# Antibody recognition of a phage head-tail connector protein

The target is the phage gp6-like head-tail connector protein from Rhodobacterales.

Target sequence: MVALVQLEETKLALRVWHDDDDIDLSGIIEAASEAVIDYLDTRAESYLTFDSGGDIASESSVPEKIKRATMIVCQHLYEPDDDAKMGPGGLPHRAEMLLYRLADPPLA

Starting antibody Fv, with heavy (H:) and light (L:) chains each numbered sequentially: VH: QVQLQQSGPRLVRPSQTLSLTCAISGDSVSNSLRMWSWIRQSPSRGLEWLGRTLPIYEWLNDYAVSVKSRITVNPDTSRNQFTLQLNSVTPEDTALYYCARDFRDSSGEGPAFDYWGQGTLVTVSS VL: QSALTQPASVSGSPGQSITISCTGTSSDIGRRNYVSWYQQHPDKAPKVLLYEVSKRASGVSSRFSGSKSGNTASLTISGLQAEDQADYHCSSLLNKYEIVFGGGTKLTVL

Predicted complex (target, then binder):
């Protein structure tokens, strides 16, 4: 299971003050993490360490920009904002602003 | 063991900025399981929560709508403290100001202000 | 004023039980267990008594208990003692970003 951020910190950042959605949030974390890794594409291994199962070997080693971008994607999935601007890479614009210098340019 | 010690001026003139400091001992302002709040008390409005800072990623802030345009809460990790700035004060901002820690239980709901500063009475007058 | 309504004052004699109410709406009190209670003696900072409606904070006597029915939370003090004379405040989330307090209740021990 791929997770760039932890459930407890995600709940705090999203101001989720209850446990009712823990299973749903865990699935959202996985989906958001996979989307960010896909955006980074070939550059993902430059910033992240994967174990033999394909999961993140240590979440403490995930760069803060990548954690923050993952959190923005989590927010989008948990509380969709119809007015949110989407970037050309398919992530919310705010998340792509954190990631684009870490990845290959999407138009190049 | 946790103690919150407040400091700051007790008299502020109208239109100026009220600035208060809350020094923390026995805990860290950067503790990711804690939130740090400012609350004030007046005879006319009772206890009134003003805002908080959370030590997550880029330091998150939440502010009461009534003061959101005038308030800033900032952490200071090097001194293990956090501050309140309230701009453009009027006599209606005269109150006893408290800092407080909000302890989020991992399975808990809602606020729990378990440690409070000693209080600072701030008077706004010319 | 305050979004949570408390009686301005209550009184009781030593040994009696008293109850202080805190009434809000379905979005703050009614739906979830967001309620906390604070005791405040004169010239002192508030001290947490209860959180999550009924959980006692560390060191708080079992004489203090909490409950909720509909949009009303209640603090009950049994075996009333002279030291219980204080102001009592309830609190809850107003929304996921904001916290609200009740107007406070002055308890007089006769």
């Amino acid at each position: 299971m791929v997770a760039l951020v932890q459930l407890e910190e995600t709940k705090l950042a999203l101001r989720v003050w209850h446990d009712d959605d823990d299973i749903d949030l865990s699935g959202i974390i996985e989906a958001a993490s996979e989307a960010v890794i896909d955006y980074l594409d070939t550059r993902a291994e430059s910033y992240l360490t994967f174990d033999s199962g394909g999961d993140i070997a240590s979440e403490s080693s995930v760069p803060e920009k990548i954690k923050r971008a993952t959190m923005i994607v989590c927010q989008h999935l948990y509380e969709p904002d119809d007015d949110a601007k989407m970037g050309p890479g398919g992530l919310p614009h705010r998340a792509e602003m954190l990631l684009y210098r870490l990845a290959d340019p999407p138009l190049a | 063991q946790v103690q919150l010690q407040q400091s700051g001026p007790r008299l502020v003139r109208p239109s100026q900025t009220l600035s208060l400091t809350c020094a923390i001992s026995g805990d860290s302002v950067s503790n990711s399981l804690r939130m740090w709040s400012w609350i004030r008390q007046s005879p006319s409005r009772g206890l009134e929560w003003l805002g908080r800072t959370l030590p997550i990623y880029e330091w998150l802030n939440d502010y009461a709508v009534s003061v959101k345009s005038r308030i800033t809460v900032n952490p200071d990790t090097s001194r293990n403290q956090f501050t309140l700035q309230l701009n453009s004060v009027t006599p209606e901002d005269t109150a006893l100001y408290y800092c407080a820690r909000d302890f989020r239980d991992s399975s808990g709901e809602g606020p729990a202000f378990d440690y409070w500063g000693q209080g600072t009475l701030v008077t706004v007058s010319s | 004023q305050s979004a949570l309504t408390q009686p301005a004052s209550v009184s009781g004699s030593p040994g009696q039980s008293i109850t202080i109410s805190c009434t809000g709406t379905s979005s703050d009190i009614g739906r979830r267990n967001y309620v906390s209670w604070y005791q405040q003696h004169p010239d002192k900072a508030p001290k947490v008594l209860l959180y999550e409606v009924s959980k006692r904070a560390s060191g708080v006597s079992s004489r203090f208990s909490g409950s909720k029915s509909g949009n009303t939370a209640s603090l009950t003090i049994s075996g009333l003692q002279a030291e219980d004379q204080a102001d009592y405040h309830c609190s809850s989330l107003l929304n996921k970003y904001e916290i609200v307090f009740g107007g406070g209740t002055k308890l007089t021990v006769l």

Every structure and every effect on binding described here comes from computed models of the complex, and none is measured.

## Heavy-chain CDR2 and the target helices

Trial 1 changes H:Ile56 to Lys and H:Asn61 to Gln. The isoleucine rests against target Glu9, while the asparagine grazes target Arg15. With this pair, the binder ends up with far weaker predicted binding than the starting design. The variant has no reliable pose, so its contacts cannot be read. Placing a positive charge near a glutamate is evidently no guarantee of a gain.

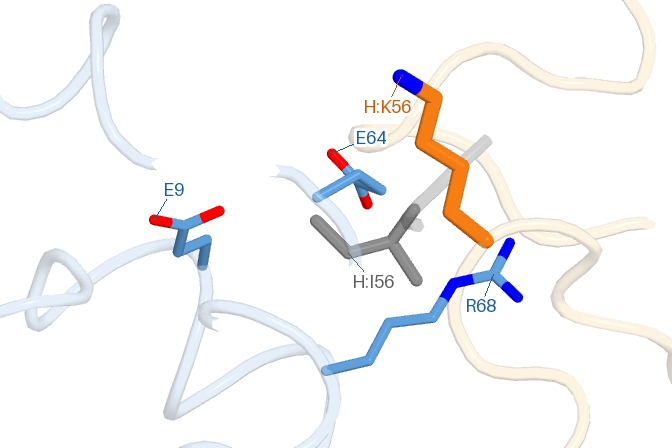
H:Ile56 to Lys with target Glu9, Glu64 and Arg68, showing the old side chain in gray, the new one in orange and target residues in blue. Only one of the repeated predictions is pictured each time, with dashes for its possible hydrogen bonds; only those that persist from model to model count as bonds in the text.

Trial 2 pairs H:Ile56 to Lys with H:Leu60 to Met, replacing a leucine that brushes target Ala13 and Arg15. The call is that predicted binding is sharply down, again without a dependable pose. Lysine is the common suspect, perhaps because position 56 needs a nonpolar group, but it is never tested alone.

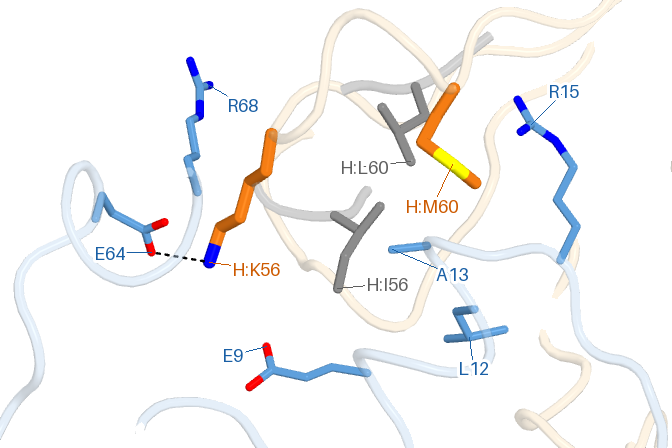
H:Leu60 to Met and H:Ile56 to Lys, with target Glu9, Leu12, Ala13 and Arg15.

Trial 3 changes H:Leu54 to Phe and H:Tyr57 to Phe. The leucine contacts target Leu12, and the tyrosine lies against target Lys67, Arg68 and Met71. Modelled with the target, this variant is seemingly a much weaker binder than the start, and its placement is uncertain. Either extra bulk at position 54 or the missing hydroxyl at 57 could be responsible.

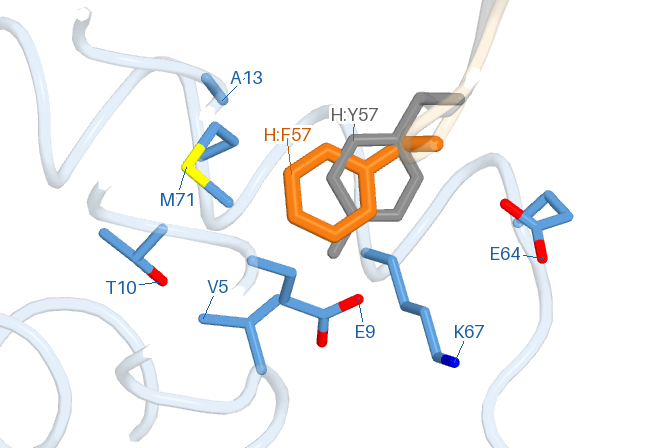
H:Tyr57 to Phe, overlaid on the earlier design's pose, with target Glu9, Glu64, Lys67 and Met71.

## Around target Lys11 and Trp17

Trial 4 changes H:Arg104 to Phe and H:Ala112 to Tyr, both in CDR3. The arginine touches target Trp17 and hydrogen-bonds to the backbone of target Val16, with target Lys11 close by. The alanine has no steady contact. In this variant, predicted recognition is improved over the start, and both mutations are carried forward.

H:Phe104 packs against target Lys11 and Trp17, plausibly replacing repulsion between positive charges with nonpolar contact. Nearby, H:Gly110 gains a backbone-to-backbone hydrogen bond with target Trp17, and H:Pro111 settles against the same residue. H:Tyr112 makes no lasting contact, though it may help shape the loop.

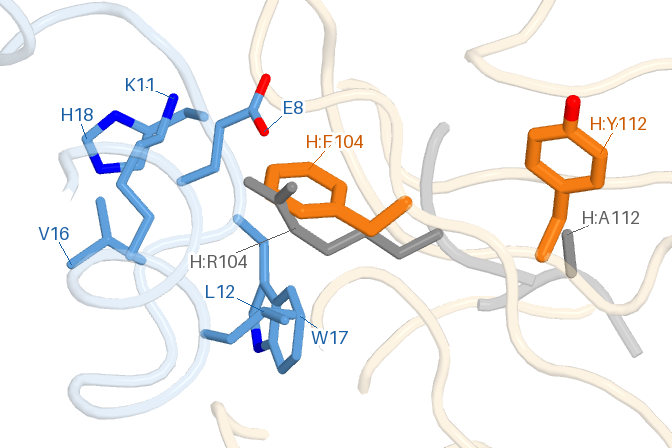
H:Arg104 to Phe and H:Ala112 to Tyr, with target Lys11, Val16 and Trp17.

Trial 5 changes H:Leu54 to Thr and H:Phe104 to Tyr. The leucine now only skims target Leu12 and Arg15, while the phenylalanine meets target Lys11 and Trp17. These mutations leave the modelled hold on the target far looser than in the best design so far.

H:Thr54 touches target Leu12 and hydrogen-bonds to Arg15. H:Tyr104 keeps the ring contacts and adds hydrogen bonds to target Lys11 and the Val16 backbone. These contacts do not explain the loss, although stripping water from polar groups can cost more than new bonds repay.

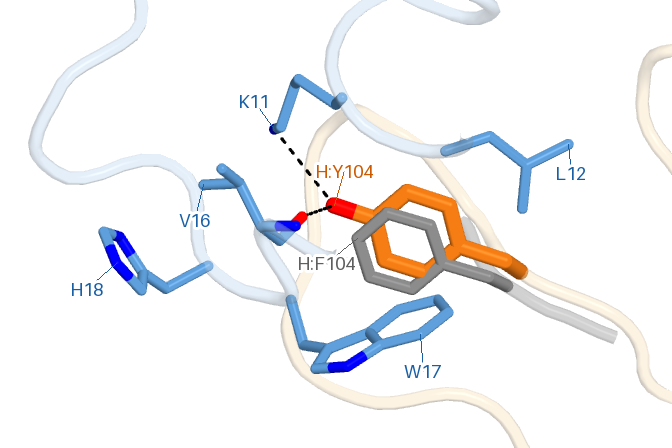
H:Phe104 to Tyr, with target Lys11, Val16 and Trp17.

Trial 6 returns H:Phe104 to Arg, removing the ring beside target Lys11 and Trp17, and changes H:Glu109 to Ser. The glutamate leans on target His18, near the similarly charged Asp20. As for this pair, the binder is predicted to end up binding far worse, with no trustworthy pose. Since H:Tyr112 is still present, the result fits a role for the phenylalanine, but the serine confounds the comparison.

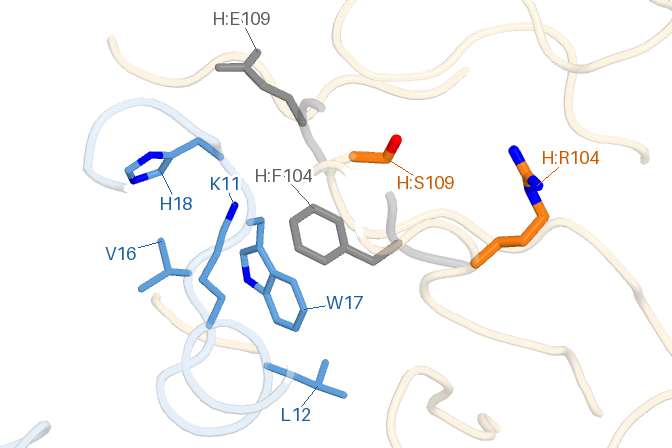
H:Phe104 to Arg and H:Glu109 to Ser, with target Lys11, Trp17 and His18.

Trial 7 changes H:Ser32 to Gly and L:Tyr34 to Met. The serine just reaches target Leu12, and the tyrosine sits against target Trp17. Here the computed call is that binding is down. H:Gly32 grazes target Glu9 and Leu12, L:Met34 still meets target Trp17, and H:Ser106 loses a hydrogen bond to target Glu8. Glycine may loosen its loop, or a flexible chain may suit the tryptophan less well than a ring does.

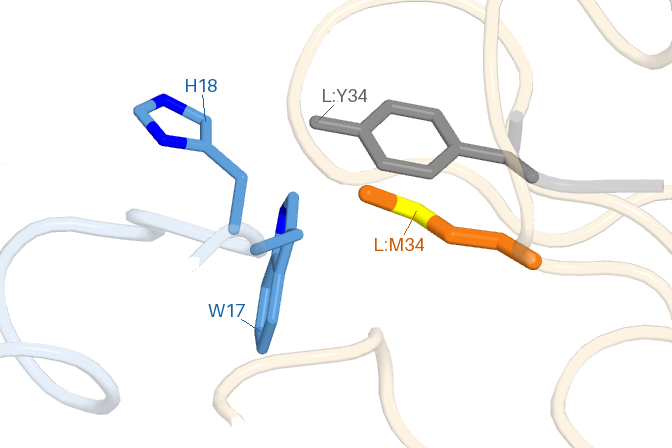
L:Tyr34 to Met, with target Trp17 and His18.

## Heavy-chain CDR2 and the light-chain loops

Trial 8 changes H:Ile56 to Val and H:Trp59 to Val. The isoleucine lies on target Glu9 and Ala13, whereas the tryptophan has no consistent partner on the target. Modelled in the complex, this variant appears to be a stronger binder, and it becomes the best design so far.

H:Val56 keeps both contacts and adds target Leu12, while H:Val59 stays unengaged. Target Glu9 also gains packing from H:Ser32 and H:Leu33, plus a hydrogen bond from the serine. Smaller side chains may let both loops sit closer to the helix, though the credit cannot be divided between the mutations.

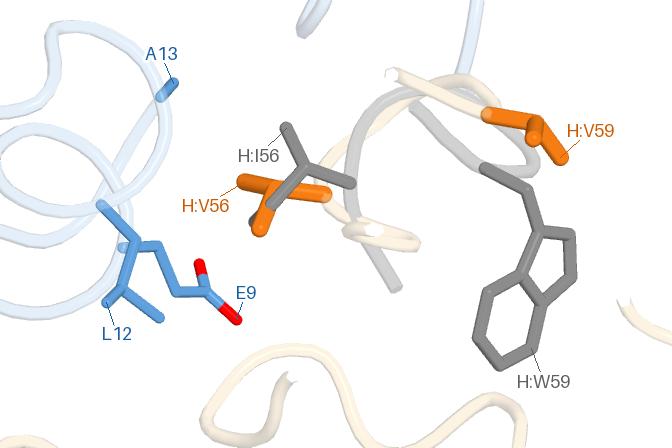
H:Ile56 to Val and H:Trp59 to Val, with target Glu9, Leu12 and Ala13.

Trial 9 changes H:Asn61 to Asp and L:Leu93 to Val. The asparagine lightly touches target Arg15, and the leucine presses on target Trp17. In this variant, predicted recognition is poorer than in the best design so far. H:Asp61 finds no steady partner and L:Val93 scarcely reaches the tryptophan. The lost nonpolar contact may outweigh a new hydrogen bond from the H:Val56 backbone to target Arg68.

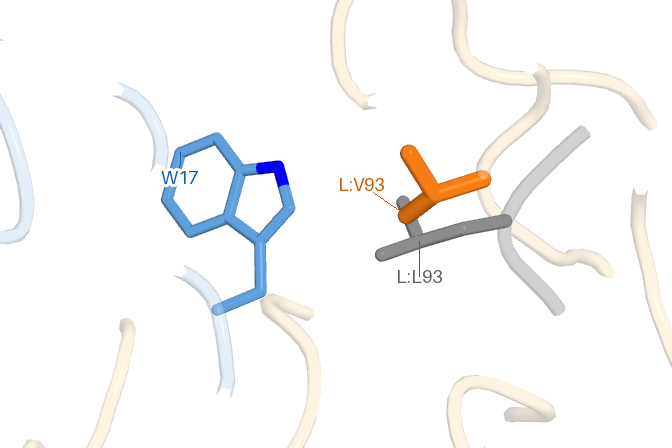
L:Leu93 to Val, with target Trp17.

Trial 10 changes H:Ser106 to Asp and L:Leu93 to Phe. The serine contacts target Glu8 and bonds through its backbone to target Lys11, while the leucine flanks target Trp17. The pair leaves the expected hold far looser than that of the best design so far, and no reliable pose emerges. Aspartate may repel target Glu8, and phenylalanine may crowd a space that valine underfills.

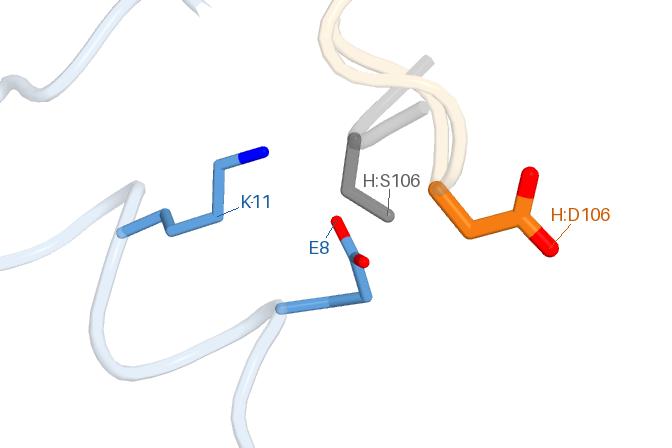
H:Ser106 to Asp, with target Glu8 and Lys11.

Trial 11 changes H:Pro55 to Met and L:Arg31 to Lys. Neither original residue steadily touches the target. With these mutations, the binder ends up binding better in the prediction, and both are carried forward.

The new side chains make no steady contact either. H:Leu54 gains packing on target Leu12, but H:Ser32 loses its packing on target Glu9, H:Arg52 its contact with target Trp17, and L:Arg32 a hydrogen bond to target His18. The contacts offer no clear explanation, although removing proline may let CDR2 adjust its backbone.

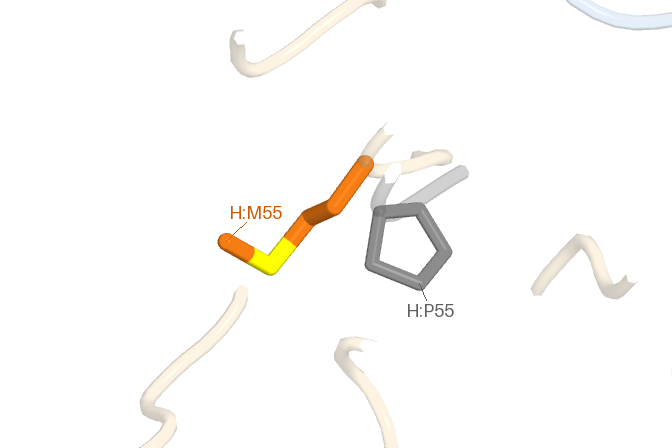
H:Pro55 to Met, with no target residue near enough to draw.

## Around H:Tyr57 and target His18

Trial 12 changes H:Tyr57 to Gln and L:Tyr34 to Leu. H:Tyr57 hydrogen-bonds to target Glu9 and spreads across target Glu9, Glu64, Lys67, Arg68 and Met71, while L:Tyr34 borders target Trp17. The call for this pair is that predicted binding falls steeply.

H:Gln57 keeps the hydrogen bond and adds one from its backbone to target Arg68, but packs only against target Lys67 and Arg68. L:Leu34 still touches the tryptophan. Despite some gains elsewhere, H:Gly110 and L:Lys96 lose their bonds to the target backbone at Trp17 and Leu14, respectively. The rings probably supply a breadth of surface that their replacements lack.

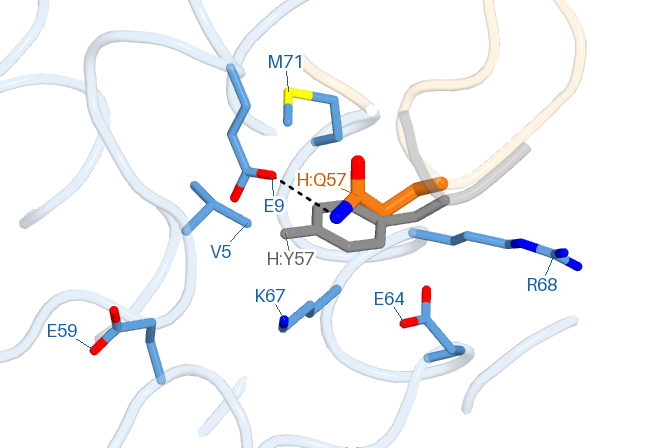
H:Tyr57 to Gln, with target Glu9, Glu64, Lys67, Arg68 and Met71.

Trial 13 combines H:Tyr57 to Gln with H:Leu33 to Ser, replacing a leucine that lies along target Glu8 and Glu9. The modelled variant is seemingly a far weaker binder than the best design so far and cannot be placed with confidence. Both mutations remove nonpolar surface beside target Glu9, which is a plausible cause.

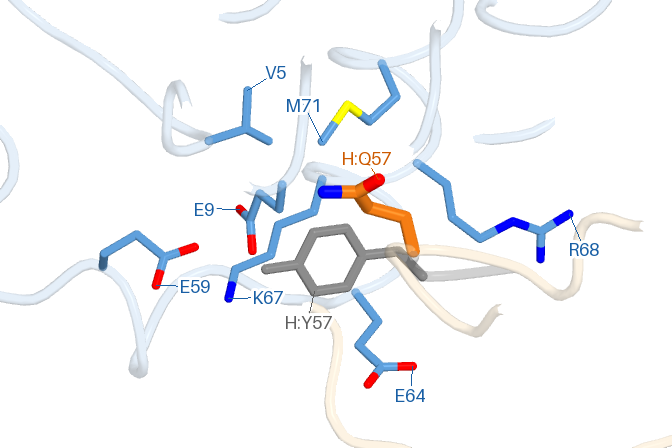
H:Tyr57 to Gln, overlaid on the earlier design's pose, with target Glu9, Lys67, Arg68 and Met71.

Trial 14 changes H:Ser32 to Thr and L:Arg32 to Tyr. The serine hydrogen-bonds to target Glu9, and the arginine rests on target His18 while forming a salt bridge with Asp20. In this variant, computed recognition is much poorer than in the best design so far.

H:Thr32 merely brushes target Glu9 and Leu12, and L:Tyr32 has no steady contact. The salt bridge from H:Glu58 to target Arg68 also disappears, as does the bond from H:Gly110 to target Trp17. Losing these matched polar pairs probably accounts for the decline.

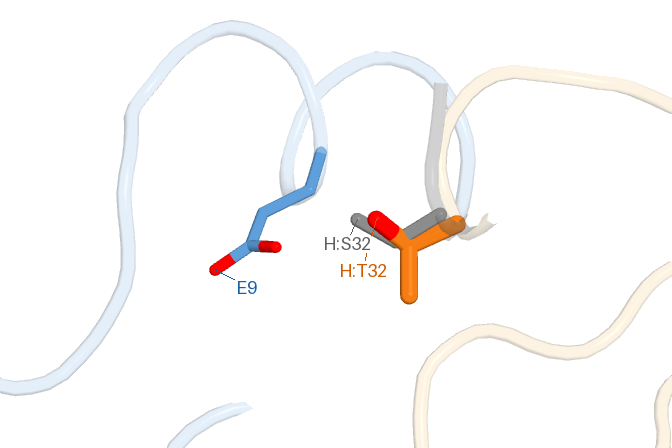
H:Ser32 to Thr, with target Glu9.

Trial 15 changes H:Tyr57 to Arg at the broad helical patch, and L:Leu93 to Arg beside target Trp17. Together they leave the predicted hold far looser than in the best design so far, with no credible pose. One arginine may be repelled by target Lys67 and Arg68, while the other may bury a charge where leucine offers a nonpolar surface.

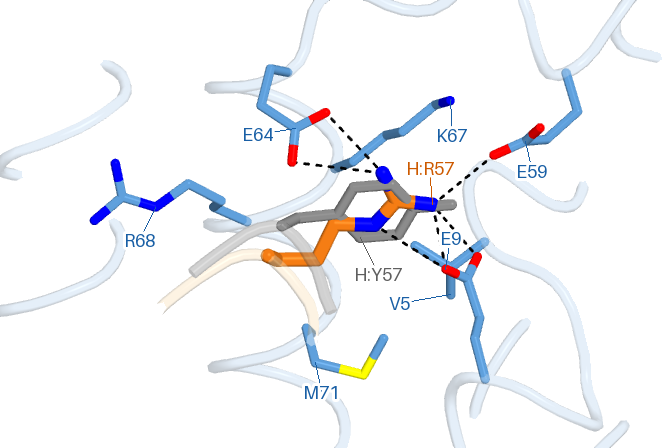
H:Tyr57 to Arg, with target Glu9, Glu64, Lys67 and Arg68.

## Beside target Leu12 and Ala13

Trial 16 changes H:Leu54 to Ala and H:Glu109 to Ile. The original residues contact target Leu12 and His18, respectively. As for these mutations, the binder is expected to end up binding far worse.

H:Ala54 hardly reaches target Leu12, and H:Ile109 only grazes target Trp17. H:Tyr57 trades its packing on target Glu64 and Arg68 for Val5, and H:Phe104 leaves target Lys11. Losing the two local supports may shift the binder on the target.

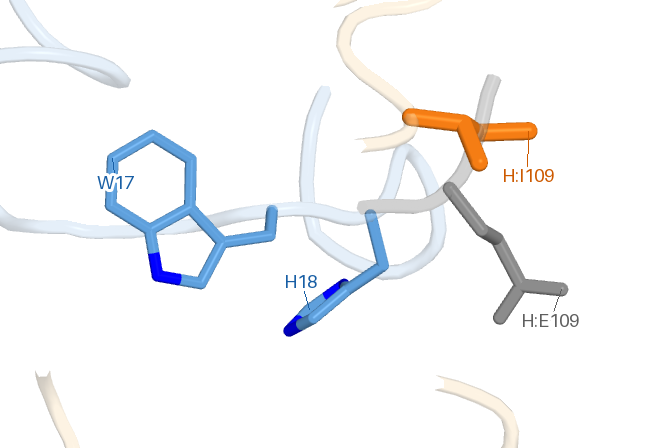
H:Glu109 to Ile, with target Trp17 and His18.

Trial 17 changes H:Met35 to Ile and H:Val56 to Leu. The methionine touches target Trp17, and the valine sits on target Glu9 and Ala13. The call here is that modelled binding is far down.

H:Ile35 retains its contact, but H:Leu56 keeps only target Ala13. H:Ser32 and H:Leu33 let go of target Glu9, H:Leu54 loses target Leu12, and H:Arg52 regains target Trp17 while nearing the positive Arg15. As in trial 8, the pattern suggests that a compact residue at position 56 lets its neighbours reach the helix.

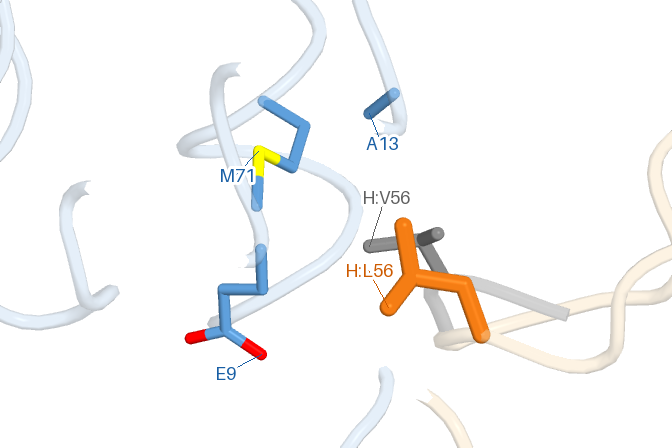
H:Val56 to Leu, with target Glu9, Ala13 and Met71.

## The whole interface

The best design overall comes from trial 11 and is predicted to bind far better than the start, with a confidently modelled interface. It carries H:Pro55 to Met, H:Ile56 to Val, H:Trp59 to Val, H:Arg104 to Phe, H:Ala112 to Tyr and L:Arg31 to Lys.

Final sequence: VH: QVQLQQSGPRLVRPSQTLSLTCAISGDSVSNSLRMWSWIRQSPSRGLEWLGRTLMVYEVLNDYAVSVKSRITVNPDTSRNQFTLQLNSVTPEDTALYYCARDFFDSSGEGPYFDYWGQGTLVTVSS VL: QSALTQPASVSGSPGQSITISCTGTSSDIGKRNYVSWYQQHPDKAPKVLLYEVSKRASGVSSRFSGSKSGNTASLTISGLQAEDQADYHCSSLLNKYEIVFGGGTKLTVL

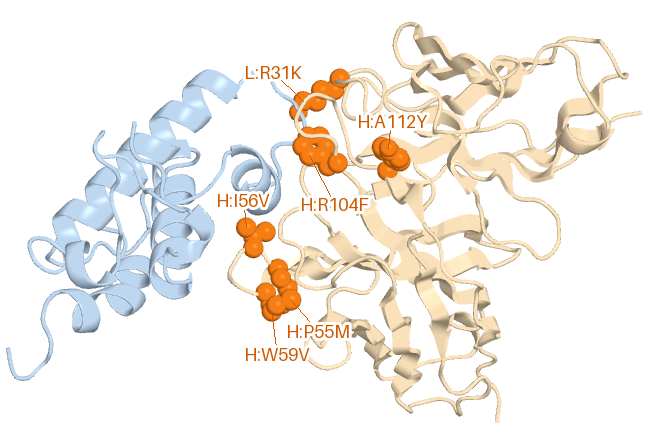
The whole final complex, with the target in pale blue, the binder in pale orange and side chains that differ from the start as orange spheres.

Because every trial pairs two mutations, preferences at single positions are inferences. The predictions favor surrounding target Trp17 with aromatic rings at H:104 and L:34, leucine at L:93, and the nonpolar H:Met35 and H:Pro111. On the target helices, they favor leucines at H:33 and H:54, a compact valine at H:56, and tyrosine at H:57, which offers both a broad ring and a hydroxyl.

Polar contacts complete the modelled fit. H:Gly110 and L:Lys96 bond to the target backbone, H:Ser32 bonds to target Glu9, and H:Glu109 rests on target His18. Salt bridges join H:Glu58 to target Arg68 and Arg94, H:Asp62 to target Arg15, L:Arg32 to target Asp20, and L:Lys96 to target Glu79.

The predictions disfavor positive charge at H:56, H:57, H:104 or L:93, negative charge at H:106, resizing the leucines at H:54 and L:93, and making nonpolar contact residues more polar, even where that adds hydrogen bonds.